Designing a minibinder against profilin

Target, profilin: MSWDSYISSLTQSEWVDDAVILGATPGQESIWASAPGGWLSGVTAAEVKAILNTDRGKLFCNGVTLAGKRCTVVRDALFVDGQFTMDVKMKTSEKEPDPFSLTIGKSISALIIAKGVKDAHGGKVNPPVFDMALYLRKMNM

Starting binder: DEYKAFLKFMAKQFNMSEEEFYKVVEEMAKNEDIFDQLDDQIDAILDDEDDFKEGKELLAEDSENGEEILKMSKEELKEYVKELFRNQ

In silico complex, binder last:
Amino acid sequence: MSWDSYISSLTQSEWVDDAVILGATPGQESIWASAPGGWLSGVTAAEVKAILNTDRGKLFCNGVTLAGKRCTVVRDALFVDGQFTMDVKMKTSEKEPDPFSLTIGKSISALIIAKGVKDAHGGKVNPPVFDMALYLRKMNM
Amino acid sequence: DEYKAFLKFMAKQFNMSEEEFYKVVEEMAKNEDIFDQLDDQIDAILDDEDDFKEGKELLAEDSENGEEILKMSKEELKEYVKELFRNQ
């Protein structure tokens, strides 16, 4: 099964319109697959490293950046057993006025990031990411 | 007090102890724009219906104005909490 089919599984949700799966291993933070037409394919290795920082207080204070877009951390359980997800909300600007919800999930080897459609709140975006991170962990991925 | 109750609620969102989270907020207070960052986080957290209900209930338990707080809309609660942080 290709990583593109995992992306399709995420975007089957009516609440998710963009997704990316990346390597979460230090030095191997490359994109494995992303949704056509989205912008999550622009997430960088530096941004992945920042998301995986053990100092979670810094993420609260500074927020996170995804493909150059600044986000506010709403909920962080990325390293919590049985959860492994983090919810963020994109900061608005004159250029980008929509505060999209995104969820980041962590498996053993990967980060899964999904972006909600306009007006989708985090409770709609989180479940498909949570389910995929759990599935990949069961596959030792 | 209401301020500490909401800080406790926020600490839960980040899976931190109250003591650890208080230190994080103290470090933010040393930076300019702490209120702009806190406003963004308050808005983002309270936009979620489940978090709004939980945060409202926690605030009401520790408030002399509990009945009034329980009647607040999302927008009213956001402004109320932002004022709590500014009055510290």

All structures and binding outcomes described here were computed by a model, and none was measured.

1. The first candidate carried Leu38Tyr and Ile45Gly in helix 3 and Asp51Asn in helix 4. Binder Leu38 had grazed target Phe60, Ile45 had rested on target Val74, and Asp51 had formed a salt bridge with target Arg75. Predicted affinity fell sharply, and no reliable complex emerged. Losing the charge and placing flexible glycine in a helix may both have contributed.

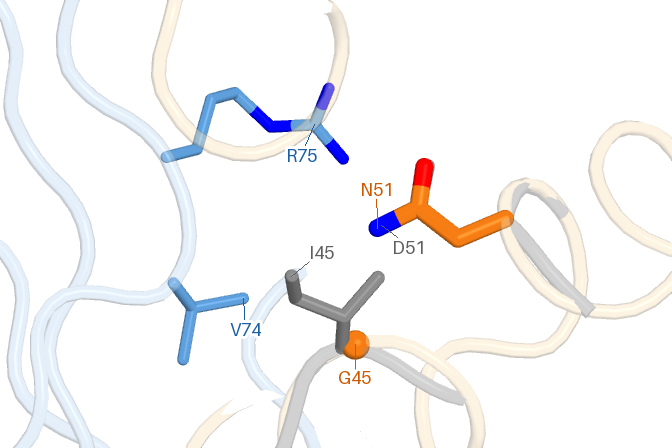
Asp51Asn and Ile45Gly overlaid on the earlier pose near target Val74 and Arg75, with old side chains gray, new ones orange and target residues blue. Only one of the repeated predictions is pictured each time, with dashes for its possible hydrogen bonds; the text follows the consensus of the predictions, so the two can differ.

2. Gln13Leu and Phe14His altered helix 1 of the starting binder. Gln13 had hydrogen-bonded to target Arg75 and, backbone to backbone, Asp76, while Phe14 had lain against target Phe60 and Val73. The pair was predicted to bind far better and became the working design. Leu13 kept only the backbone bond, and His14 retained both packing partners, so the contacts did not explain the gain.

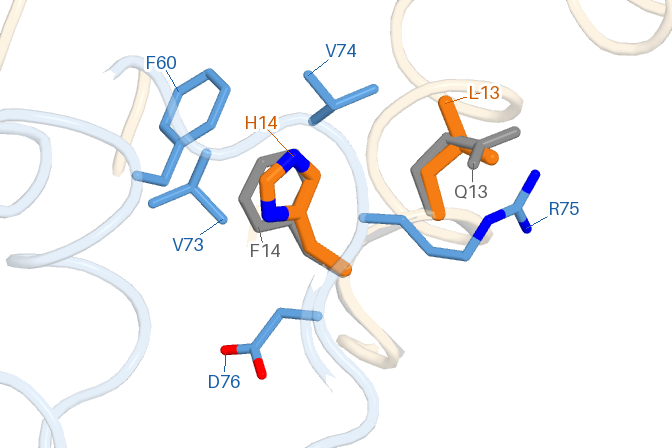
Phe14His and Gln13Leu beside target Phe60, Val73, Arg75 and Asp76.

3. Met10Glu and Leu13Ile in helix 1 accompanied Gln41Glu in helix 3. Met10 had touched target Phe60, and Leu13 the backbone of target Asp76. Gln41 had contacted target Phe60 and Thr72 and hydrogen-bonded to the Phe60 and Val73 backbones. Binding was predicted to weaken greatly, with no dependable pose. Two new carboxylates near an aromatic ring were probably costly to bury.

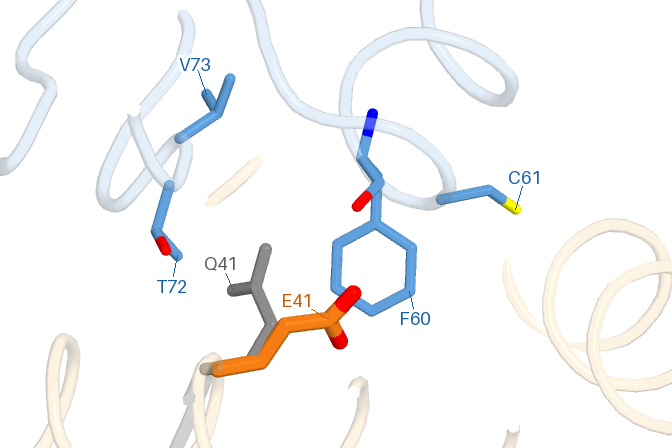
Gln41Glu overlaid on the earlier pose, with target Phe60, Thr72 and Val73.

4. This candidate combined the loop mutations Asn15Arg and Asp48Thr with Ile45Met. Asn15 had bonded to the backbone of target Asp76 and touched Val80, whereas Ile45 and Asp48 had only skimmed target Val74 and Gly123, respectively. Predicted affinity dropped steeply, and the binder could not be placed reliably. Long arginine may have been unable to reproduce asparagine's short-range bond.

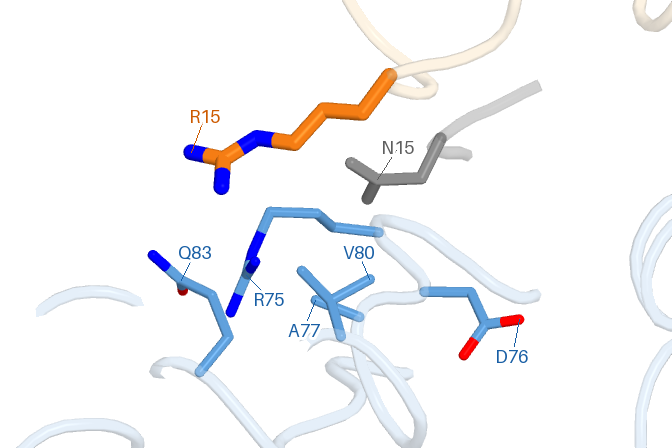
Asn15Arg near target Arg75, Asp76 and Val80.

5. Met16Ala, in the loop after helix 1, came with Ile45Phe and Asp51His. Met16 had covered target Arg56 and Gly57, Ile45 had brushed target Val74, and Asp51 had paired with target Arg75. The set was predicted to impair binding severely and gave no trustworthy complex. Lost loop packing and a lost charge pair were plausible causes.

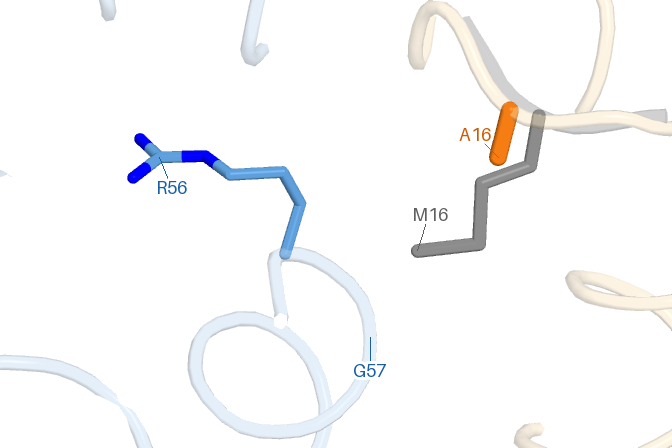
Met16Ala beside target Arg56 and Gly57.

6. Ala44Leu and Asp47Pro changed two helix 3 residues that had met target Lys89, through packing and a salt bridge respectively. The candidate was predicted to bind far worse. Its placement was uncertain, but leucine may have been too bulky, and proline could neither pair with lysine nor donate a helical hydrogen bond.

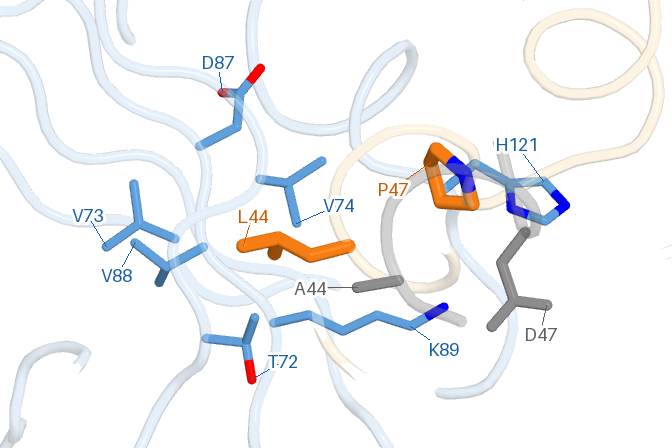
Ala44Leu and Asp47Pro overlaid on the earlier pose, with target Val74, Lys89 and His121.

7. Next came Gln41Met, Ile45Leu and Asp48Met. Gln41 had bonded to the target backbone at Phe60 and Val73, while the other two had lightly touched target Val74 and Gly123. Predicted affinity fell a long way, leaving no clear binding mode. Methionine could not replace those bonds, though their loss was not shown to be the cause.

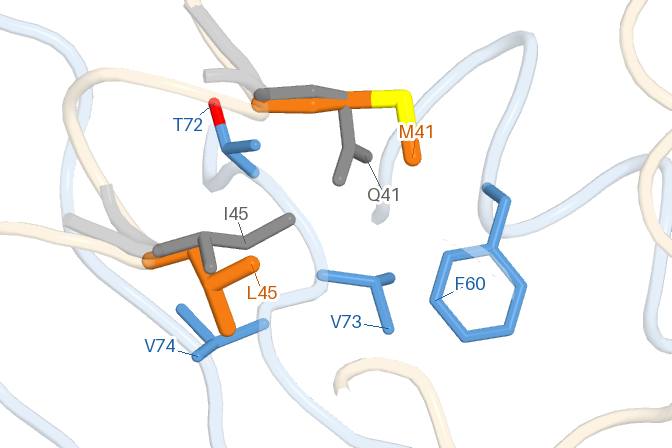
Gln41Met and Ile45Leu near target Phe60, Thr72, Val73 and Val74.

8. Asn15Gly and Ala44Trp were joined by Val24Glu in helix 2. Asn15 had engaged target Asp76 and Val80, Ala44 target Lys89, and Val24 target Gly57 and Phe60. Together they were predicted to weaken binding greatly, and no convincing pose was found. Charge in a nonpolar patch, tryptophan's bulk and a looser loop were all possible reasons.

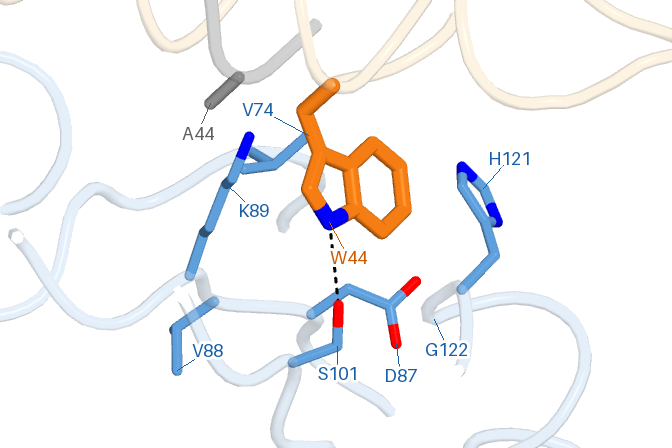
Ala44Trp among target Val74, Asp87, Lys89 and His121.

9. This candidate introduced Val24Leu, Gln41Val and Asp48Glu. Val24 had met target Gly57 and Phe60, Gln41 had engaged target Phe60, Thr72 and Val73, and Asp48 had scarcely reached target Gly123. Predicted affinity rose, making this the working design. Leu24 additionally reached target Cys61, and Val41 kept the packing without the hydrogen bonds. Glu48 formed a salt bridge with target Lys89, leaned on His121 and bonded to the Gly122 backbone, while binder Gln37 gained a bond to target Lys91. Longer reach at positions 24 and 48 may have outweighed the lost bonds.

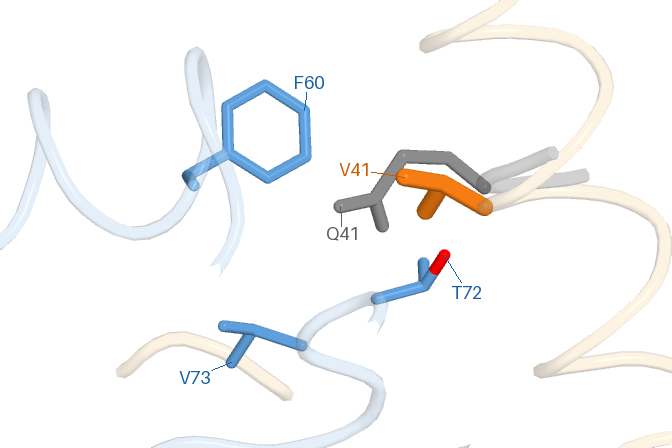
Gln41Val with target Phe60, Thr72 and Val73.

10. Met16Ala, Leu38Phe and Asp47Gln were tried together. Met16 and Leu38 had made glancing contact with target Gly57 and Phe60, respectively, and Asp47 had paired with target Lys89. The result was predicted to bind much worse. Ala16 had no stable contact, Phe38 still only grazed the target, and Gln47 touched the lysine without a salt bridge. That lost charge pair was a likely contributor.

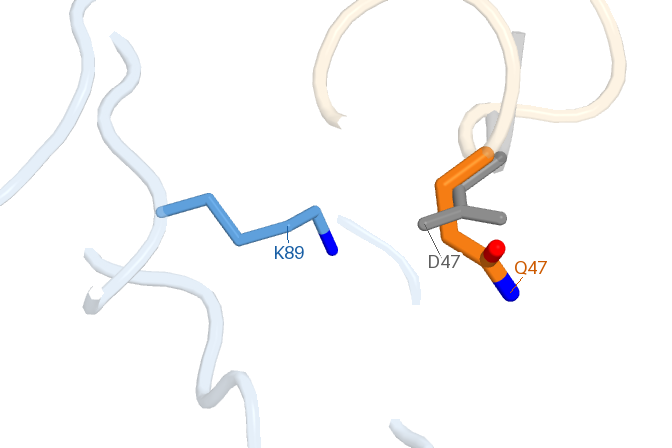
Asp47Gln beside target Lys89.

11. Phe21Leu in helix 2 was paired with Ala44Ile. Phe21 had pressed against target Phe60, and Ala44 against target Lys89. Predicted affinity fell heavily, with no reliable pose to inspect. Removing an aromatic partner may have loosened the hydrophobic cluster, while branched isoleucine may have crowded a space suited to alanine.

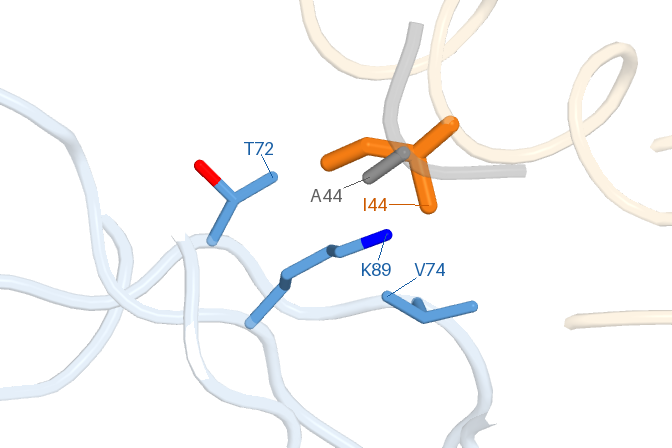
Ala44Ile near target Thr72, Val74 and Lys89.

12. Asn15Gln and Glu48Arg came with Glu49Phe in helix 4. Asn15 had contacted target Asp76 and Val80, Glu48 had engaged target Lys89, His121 and Gly122, and Glu49 had brushed that histidine. The combination was predicted to impair binding greatly. The complex was too uncertain to interpret, although reversing a charge beside lysine was a plausible penalty.

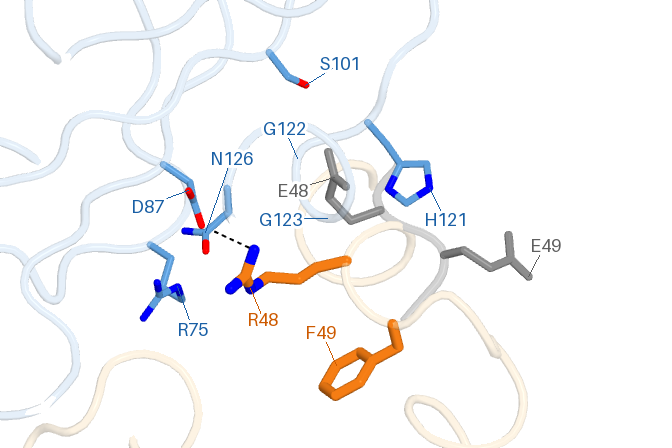
Glu48Arg and Glu49Phe with target Arg75, Asp87 and His121.

13. Met10Leu and Glu48Ala replaced one residue lying on target Phe60 and another holding target Lys89, His121 and Gly122. Predicted affinity fell. Neither new side chain kept a steady contact, though binder Ile45 settled onto target Val74. Both replacements were probably too short for their former partners, and alanine also lacked the charge.

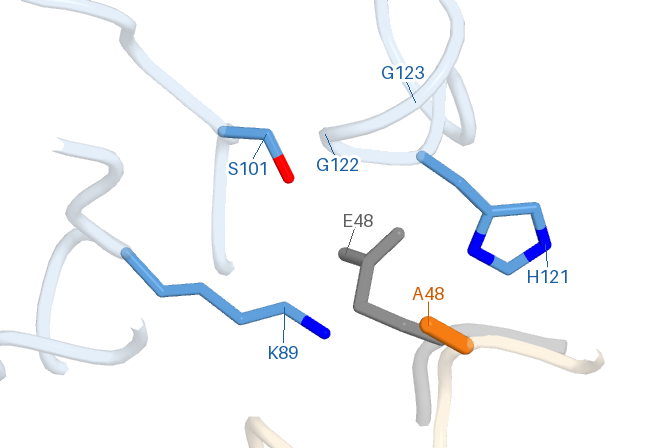
Glu48Ala near target Lys89, His121 and Gly122.

14. Leu13Ile was combined with Gln37Asp in helix 3. Leu13 had shared a backbone bond with target Asp76, and Gln37 had touched target Cys61 and bonded to Lys91. Binding was predicted to weaken sharply. Ile13 instead lay against target Arg75, and Asp37 touched and bonded to target Thr72. Binder Met10 lost its packing and Glu48 its salt bridge, suggesting a shift across the interface.

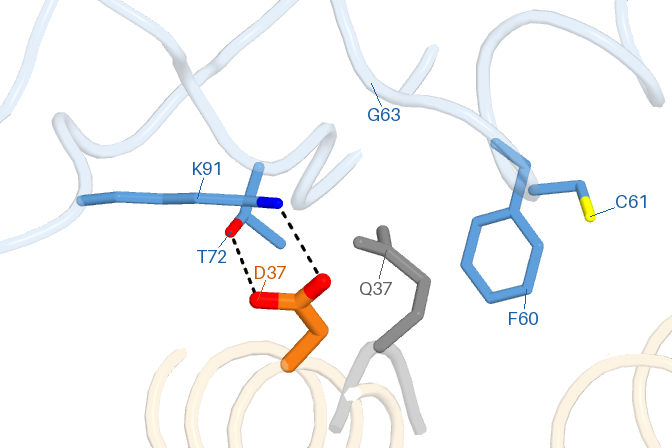
Gln37Asp among target Cys61, Thr72 and Lys91.

15. His14Arg and Leu24Glu changed two neighbors of target Phe60. His14 had also touched target Val73, and Leu24 target Gly57 and Cys61. This candidate was predicted to bind far worse. Both new residues retained only the phenylalanine contact, which binder Met10 lost. Binder Leu13 and Asn15 lost their bonds to target Asp76, although Leu13 gained one to target Arg75 and binder Glu48 one to target His121. Charged side chains probably unsettled the nonpolar patch.

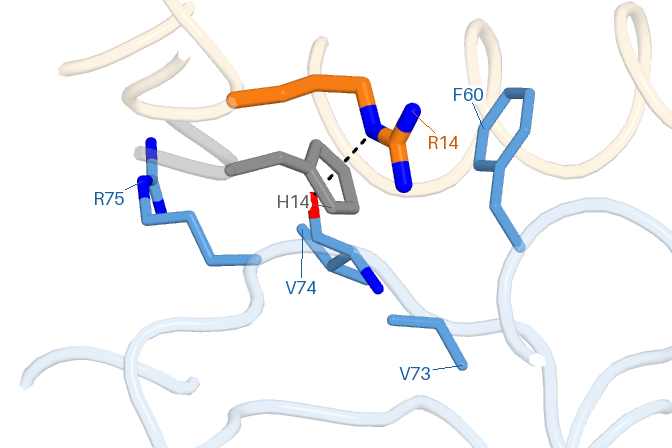
His14Arg near target Phe60, Val73 and Arg75, with the old binder overlaid on the new pose.

16. Asn15Ala and Glu48Arg altered two loops. Asn15 had held target Asp76 and Val80, and Glu48 target Lys89, His121 and Gly122. Predicted affinity declined. Ala15 merely grazed its partners. Arg48 touched target Gly122 and paired with Asp87 but approached positively charged Arg75, while binder His14 gained a bond to the target's Val74 backbone. Repulsion and the lost contacts may have outweighed these additions.

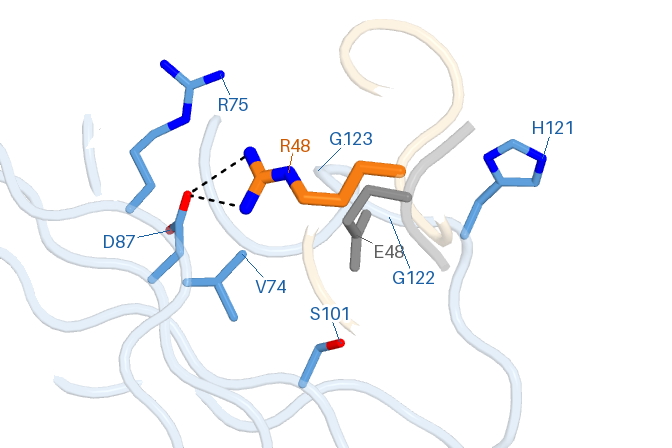
Glu48Arg with target Arg75, Asp87 and Gly122.

17. Leu13Ser, Ala44Gln and Glu48Arg followed. Leu13 had bonded to the backbone of target Asp76, and Ala44 and Glu48 had both contacted target Lys89. The mutations were predicted to impair binding severely, and no credible pose remained. Crowding and charge reversal around the lysine offered one explanation, though serine's effect could not be separated.

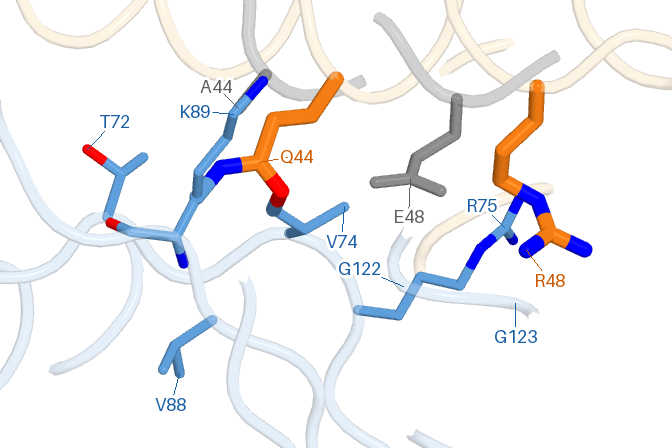
Glu48Arg and Ala44Gln near target Val74, Arg75 and Lys89.

18. Gln37Asn and Glu49Pro replaced a residue contacting target Cys61 and Lys91 and another just reaching target His121. They were predicted to improve binding and entered the working design. Asn37 bonded to the backbone of target Cys61, Pro49 rested on target His121, and binder His14 gained a bond to the target's Val74 backbone. The shorter amide may have fitted better, and proline, often well tolerated at a helix's start, offered a ring for packing.

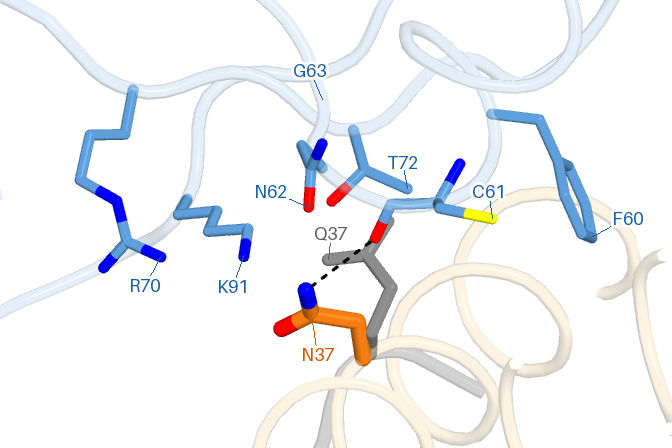
Gln37Asn among target Cys61, Asn62, Thr72 and Lys91.

Candidate 18 was the best overall and was predicted to bind far better than the start, with a confidently modelled interface. It carried Gln13Leu, Phe14His, Val24Leu, Gln37Asn, Gln41Val, Asp48Glu and Glu49Pro.

Final binder: DEYKAFLKFMAKLHNMSEEEFYKLVEEMAKNEDIFDNLDDVIDAILDEPDDFKEGKELLAEDSENGEEILKMSKEELKEYVKELFRNQ

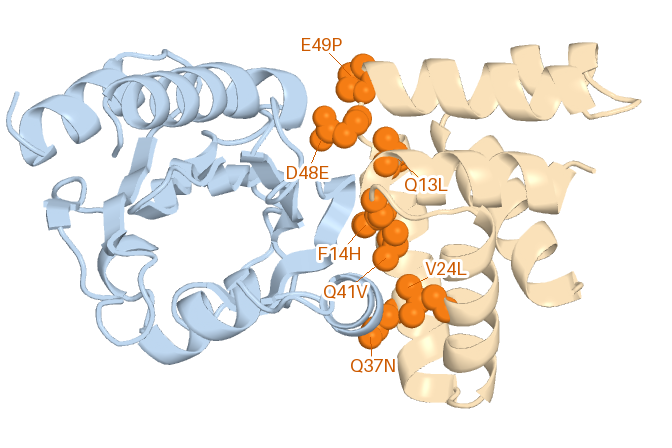
The final complex, with profilin pale blue, the binder pale orange and side chains that differ from the start as orange spheres.

The predictions favored an uncharged, mostly hydrophobic cluster around target Phe60, supplied by binder Met10, His14, Phe21, Leu24, Met28 and Val41. Around it, binder Leu13, His14, Asn15 and Asn37 hydrogen-bonded to the target backbone, with short amides favored at positions 15 and 37. Acidic residues matched profilin's basic ones: binder Asp40 paired with target Lys91, Asp47 and Glu48 with target Lys89, and Asp51 with target Arg75. Small Ala44 and compact Pro49 on the binder added packing against target Lys89 and His121, respectively.

The predictions disfavored candidates that put charges beside target Phe60, enlarged binder position 44, replaced binder Asn15 or Ile45, or removed the binder's acids at 47, 48 or 51. Every candidate carried several mutations, so these preferences were inferred from combinations and not established one residue at a time.